Designing a minibinder against a Paraprevotella acyltransferase

This site on a Paraprevotella acyltransferase poses a mixed chemical problem. It presents strand backbone that can hydrogen bond, greasy side chains that shun water, and charged groups of both signs, all close together. A 74-residue minibinder has to accommodate them in one fold.

Target sequence: MLSIGNDCTFSSTIIDVRKSVAIGNGCTFEDGVVIIDSDAHSLDFRDRRISEKDEANKINAAILIGDNVHVCIGSLILKGVTIGNNVRIGPYAVVTKSIPDNCVVEGNPARRTGYV

Starting binder: RERLFPLDAGRLRSARISGVEFSRAEVDEIRAVARRSSGRSLREVADDLRRRASRIARRNGLKESFALVLVRED

The two are predicted to dock like this:
Amino acid sequence: MLSIGNDCTFSSTIIDVRKSVAIGNGCTFEDGVVIIDSDAHSLDFRDRRISEKDEANKINAAILIGDNVHVCIGSLILKGVTIGNNVRIGPYAVVTKSIPDNCVVEGNPARRTGYV
Amino acid sequence: RERLFPLDAGRLRSARISGVEFSRAEVDEIRAVARRSSGRSLREVADDLRRRASRIARRNGLKESFALVLVRED
């Protein structure tokens, strides 16, 4: 299930939905942004057999993005993340945890570096 | 640090650009890119997917700027 509010701008982005992605109003997604609510596994799948129980418990949790969110070039938004309103996500960030309203986050993994 | 493309890459139900649904043949083009990409980095595969989607969009007279929406089976 995918919902996108009004006045959003997408520049060559990918939204890969298995369960649910909801995006509010007035959001901007720059080139290379990927939003994916299924398992975009990193090094955890170097040994895939030991992760079978984690796979069964790994739910494709919804991604919720509020209003007036700006996601800069190349950033990645992963499963289970809730992003509040008025958030800026810096270039090439990897968002693995939820972000409160009015934050600036950067880096891999993304951490708060400021407030809007 | 690198994120890998999901291992079940062939379980794509539908694909669309800016609300315009791809034909079955166009979805098959996307599936082919995804299938060849198992075990590759997410960024590298995303670039390939965007390039293929851009070609499909141009064939259909769609905008240069787009959101490629992939819907997987569950």

Nothing here is measured in a laboratory: every structure and outcome is a computed prediction. Each trial makes substitutions in the parent, the best binder so far, and is judged against it.

Trial 1. Does a variant with Glu2 to Lys and Leu68 to Phe outperform the parent?

Result: No, it is predicted to underperform badly. In the parent, loop residue Glu2 only grazes the target, while strand residue Leu68 forms backbone hydrogen bonds with target Thr13 and Ile15 and rests against Ile14. The variant cannot be placed reliably. A bulky ring may crowd the paired strands, but the charge reversal could also matter.

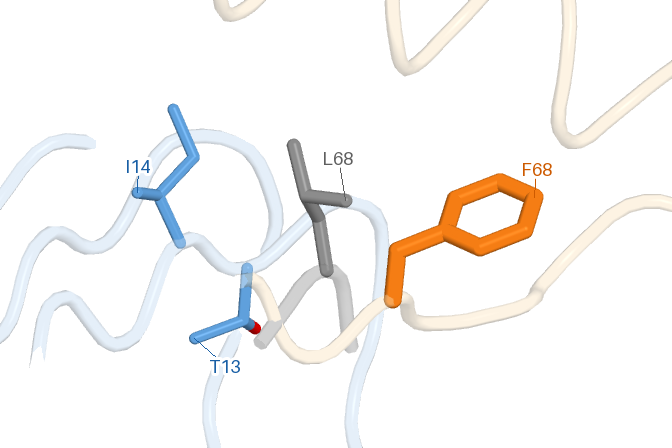
Leu68 to Phe beside target Thr13 and Ile14, with the old side chain gray, the new one orange and target residues blue. Dashes in these pictures mark polar contacts in a single prediction; the text follows the consensus of the predictions, so the two can differ.

Trial 2. Does Ser65 to Asn gain or lose affinity?

Result: Neither; predicted affinity is about unchanged. Ser65, in the loop before the binder's pairing strand, skims target Phe10, Ser11 and Ser12. The longer Asn hydrogen bonds to Ser11, perhaps gaining little because water serves these polar groups equally well. Ser65 stays for now.

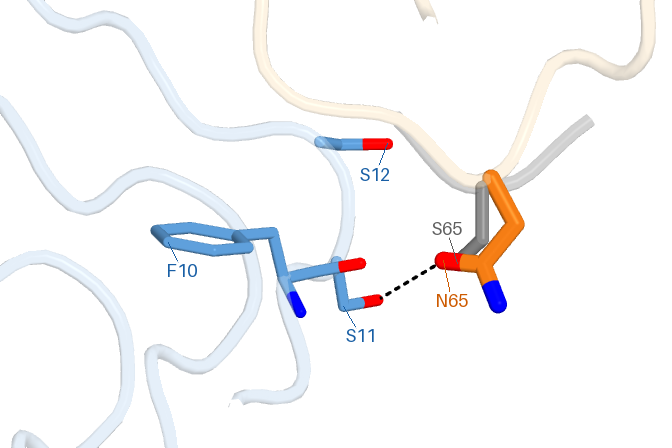
Ser65 to Asn near target Phe10, Ser11 and Ser12.

Trial 3. Is Asp74 to Glu tolerated without loss of affinity?

Result: No, predicted affinity falls sharply. Either acid at the binder's tail only brushes target Arg18 and Lys19. Yet the binder repositions, and its Asp8 loses a salt bridge to target Arg18. The local contacts do not explain so large an effect.

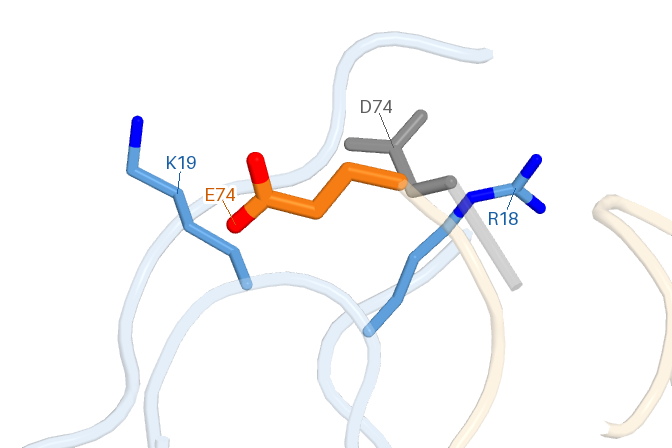
Asp74 to Glu near target Arg18 and Lys19.

Trial 4. With Leu42 to Val and Leu70 to Ile, would the binder lose its grip?

Result: Yes, its modelled grip loosens greatly. Leu42, on the binder's second helix, lies against target Ile36 and Leu76. Strand residue Leu70 pairs its backbone with target Ile15 and Val17 and touches Asp16. No dependable complex emerges for the variant. Both replacements branch nearer the backbone and Val is shorter, so either could spoil the fit.

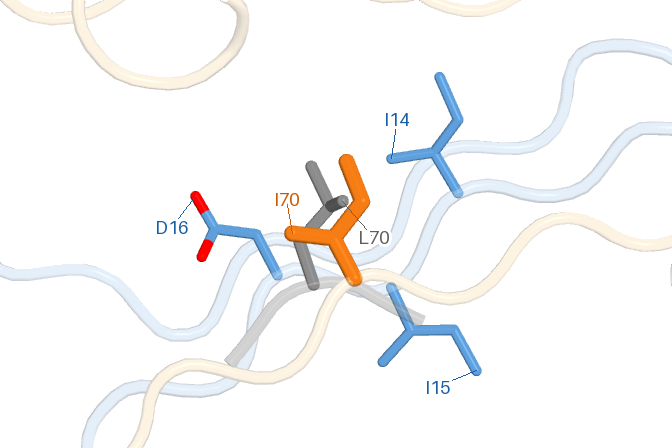
Leu70 to Ile beside target Ile14, Ile15 and Asp16.

Trial 5. Is Arg50 to Ser a good idea or a bad one for binding?

Result: A bad idea; predicted binding drops steeply. Arg50 reaches from the second helix across target Ser12, Ile14 and Gly32, whereas Ser hardly reaches Ser12. The binder also moves, breaking the salt bridge from its Asp8 to target Arg18. Arginine probably serves here as a long packing surface.

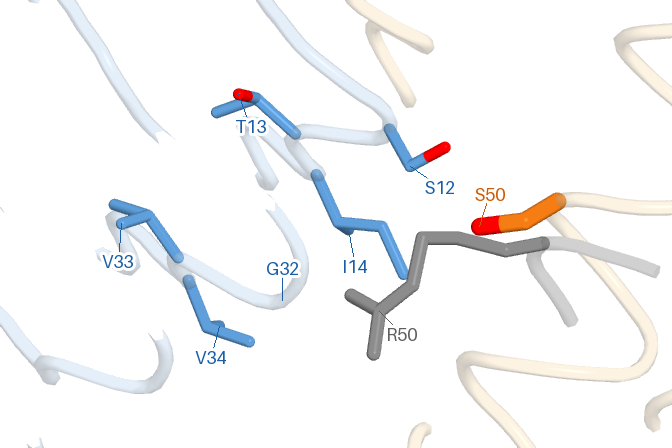
Arg50 to Ser near target Ser12, Ile14 and Gly32.

Trial 6. Would a variant with Leu42 to Met and Leu70 to Ala bind better or worse?

Result: Far worse, by prediction. The parent's leucines meet target Ile36 and Leu76 from the helix and Asp16 from the strand, but the variant finds no convincing placement. Met is greasy but more flexible, and Ala removes most of a side chain. As in trial 4, the two effects cannot be separated.

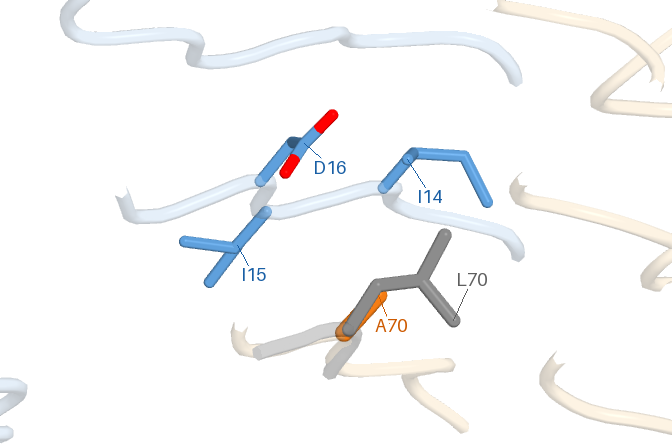
Leu70 to Ala beside target Ile14, Ile15 and Asp16.

Trial 7. Does a variant with Arg3 to Pro and Ser65 to Asn outperform the parent?

Result: Yes, it is predicted to outperform it. In the binder's opening loop, Arg3 touches target Ser42 and Leu78; Pro instead nestles against Leu76, Leu78 and Val94. A compact, uncharged ring plausibly suits this hydrophobic patch. Asn65, unlike the loosely placed Ser, contacts target Ser11 and hydrogen bonds to Ser12, including its backbone. Since Asn65 alone is neutral, Pro3 likely makes the difference, though the two may cooperate. Both pass into the new parent.

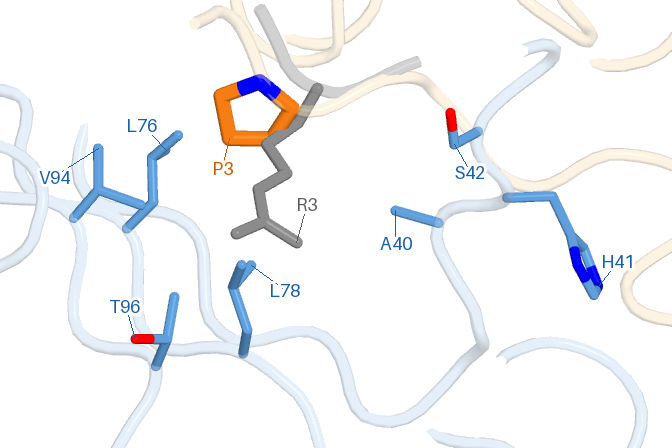
Arg3 to Pro near target Ser42, Leu76, Leu78 and Val94.

Trial 8. Do Leu70 to Met and Arg72 to Glu together gain or lose affinity?

Result: They lose a great deal of predicted affinity. Met70 keeps the strand contacts of Leu. Arg72, further along that strand, forms a salt bridge with target Asp16; Glu puts a negative charge beside that acid and pairs with target Arg18 instead. The binder shifts, and its Pro3 and Pro6 lose touch with target Leu78 and Ser38, respectively. Repulsion is a plausible cause, although Met may contribute.

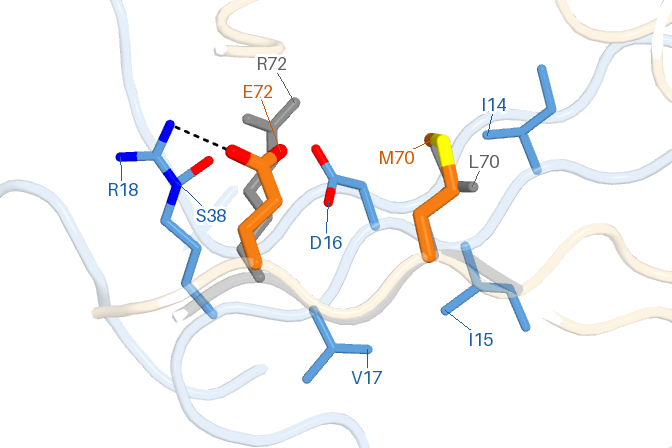
Arg72 to Glu and Leu70 to Met along target Ile14 through Arg18.

Trial 9. Are Phe5 to Leu and Ala9 to Glu tolerated together?

Result: No, the predicted loss is large. In the opening loop, Phe5 lightly touches target Asp16, while Leu leans on Asp39. Position 9 makes no lasting contact as either residue. The binder's Pro6, however, leaves target Ile36 and Ser38, suggesting that one or both substitutions disturb the loop's shape.

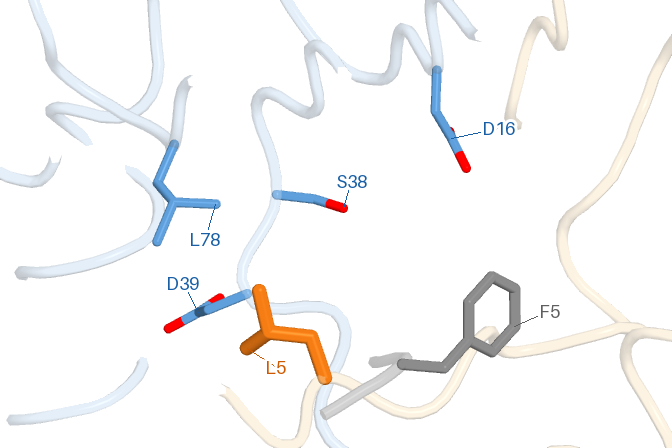
Phe5 to Leu near target Asp16, Ser38 and Asp39.

Trial 10. With Arg50 to Phe, would the binder lose its grip?

Result: Yes, its modelled grip weakens drastically. Arg50 covers target Ser12, Ile14 and Gly32, but with Phe no trustworthy bound arrangement appears. Taken with the Ser variant, this suggests that bulk alone is insufficient and that arginine's flexible reach or charged tip matters.

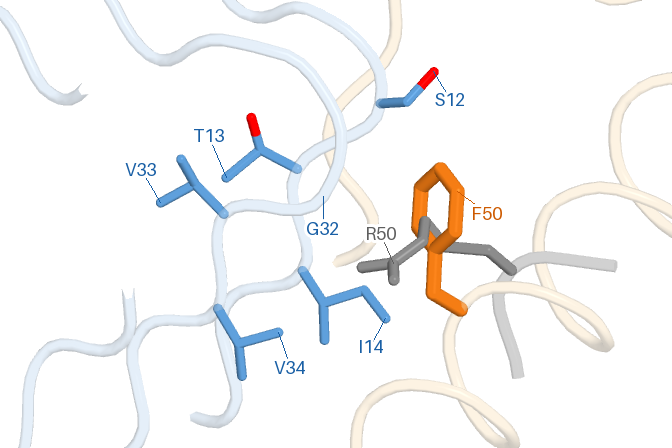
Arg50 to Phe near target Ser12, Ile14 and Gly32.

Trial 11. Is Val69 to Ile a good idea or a bad one?

Result: Neither, really; predicted binding holds steady. Strand residue Val69 touches target Leu2, and Ile reaches Ile15 as well. Both are branched, hydrophobic and comfortable in strands, which may make them interchangeable here. Val69 is kept.

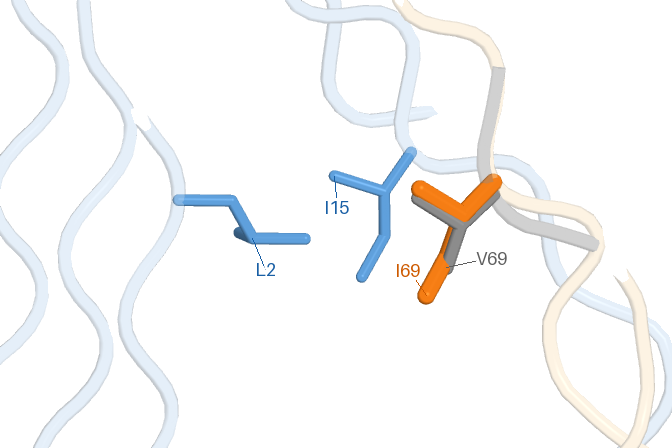
Val69 to Ile beside target Leu2 and Ile15.

Trial 12. Would a Lys63 to Pro variant bind better or worse?

Result: About the same, by prediction. Neither residue at this loop position holds onto the target. Elsewhere, the binder's Leu4 gains contact with target Ser42 while its Asn65 loses contact with Ser11. The loop apparently accepts a rigid residue, but Lys63 stays.

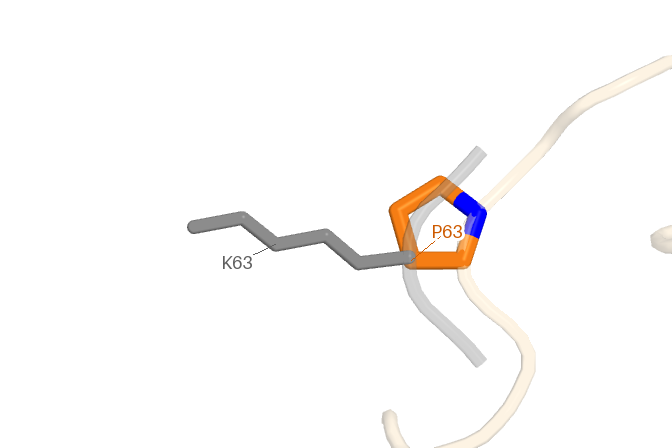
Lys63 to Pro, with no target residue close enough to draw.

Trial 13. Does a variant with Leu4 to Lys and Phe5 to Val outperform the parent?

Result: No, it is predicted to underperform. Leu4 skims target Ala40 and His41, whereas Lys makes no consistent contact. Val5 grazes those two residues in place of Phe5's light touch on target Asp16. The binder's Pro6 again leaves target Ser38, so the opening loop may be less well seated.

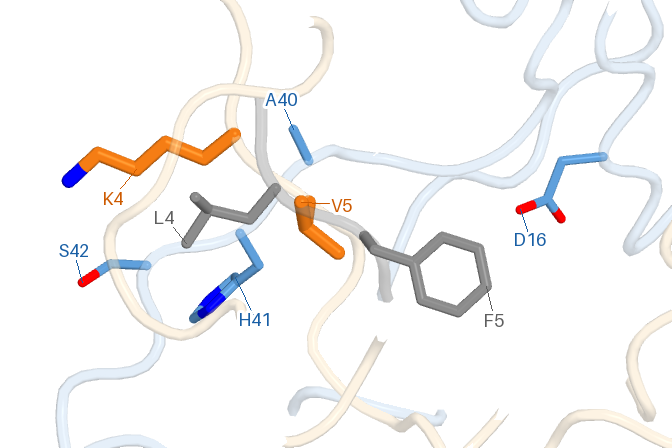
Phe5 to Val and Leu4 to Lys near target Asp16, Ala40, His41 and Ser42.

Trial 14. Do Phe66 to Arg and Val69 to Ser together gain or lose affinity?

Result: They lose predicted affinity heavily. In the parent, loop residue Phe66 only brushes target Phe10, Ser12 and Thr13, and Val69 meets Leu2. The variant's position on the target is uncertain. Ser gives up a greasy, strand-favoring side chain and Arg adds a charge, so either could be responsible.

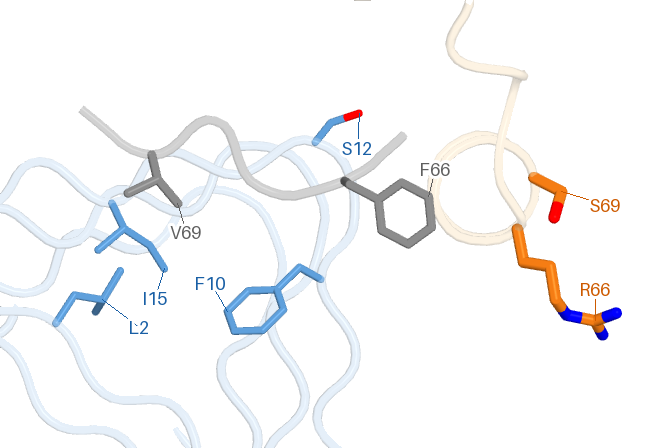
Phe66 to Arg and Val69 to Ser, overlaid on the parent's pose, near target Leu2, Phe10, Ser12 and Ile15.

Trial 15. Are Leu70 to Ile and Arg72 to Thr tolerated together?

Result: No, predicted affinity falls a long way. Both positions keep their backbone hydrogen bonds, but Ile70 no longer touches target Asp16, and Thr72 loses both the Asp16 salt bridge and the contact with Arg18. The binder's Asn65 also loses some contacts with target Ser11 and Ser12. Strand pairing alone seems insufficient without suitable side chains.

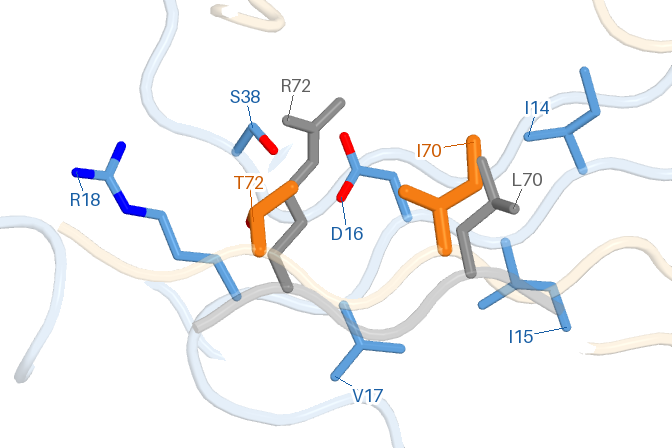
Arg72 to Thr and Leu70 to Ile along target Ile14 through Arg18.

Trial 16. With Phe66 to Ala, would the binder lose its grip?

Result: No, its modelled grip tightens. Phe66 makes only glancing contact with target Phe10, Ser12 and Thr13; Ala does likewise, also skimming Ser11. The binder's Arg50 gains contact with target Thr13. Removing a little-used ring may let neighboring residues settle closer, though the contacts change only modestly. Ala66 is carried forward.

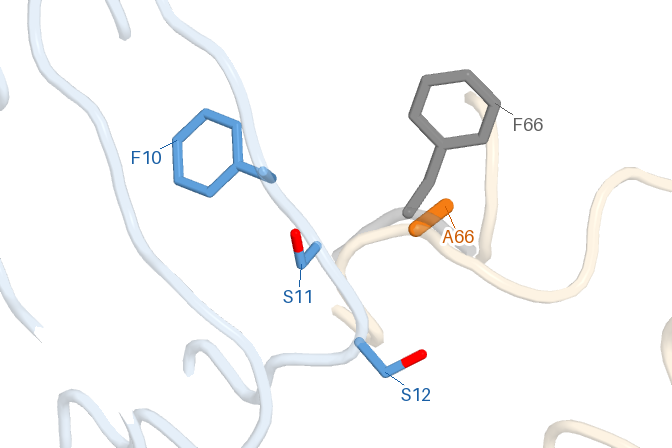
Phe66 to Ala near target Phe10, Ser11 and Ser12.

The best design combines Arg3 to Pro, Ser65 to Asn and Phe66 to Ala. It is predicted to bind far better than the starting binder, with a confidently modelled interface.

Final binder: REPLFPLDAGRLRSARISGVEFSRAEVDEIRAVARRSSGRSLREVADDLRRRASRIARRNGLKENAALVLVRED

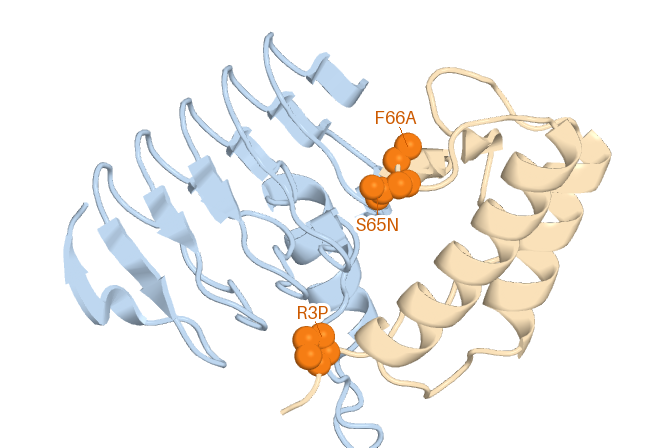
The final complex, with the target pale blue, the binder pale orange and side chains that differ from the start as orange spheres.

The predictions favor a binder strand that pairs with target Thr13, Ile15 and Val17. Along it, they support leucine at binder positions 68 and 70, Val or Ile at 69, and Arg72 opposite target Asp16, although 68, 70 and 72 are never tested singly. On the helix, they favor the long Arg50 across target Ser12, Ile14 and Gly32, and retain Leu42 against target Val34, Ile36 and Leu76. Binder Leu49 adds contact with target Ile14, and binder Arg43 hydrogen bonds to the backbone of target Gly74 and Tyr92, though neither is varied.

In the loops, the predictions favor compact Pro3 on target Leu76, Leu78 and Val94, accompanied by polar Asn65 at target Ser12, and a small residue at binder position 66. They argue against Ser or Phe at 50, lengthening Asp74, and combinations that unseat Pro6, replace the interface leucines or remove the positive charge facing target Asp16.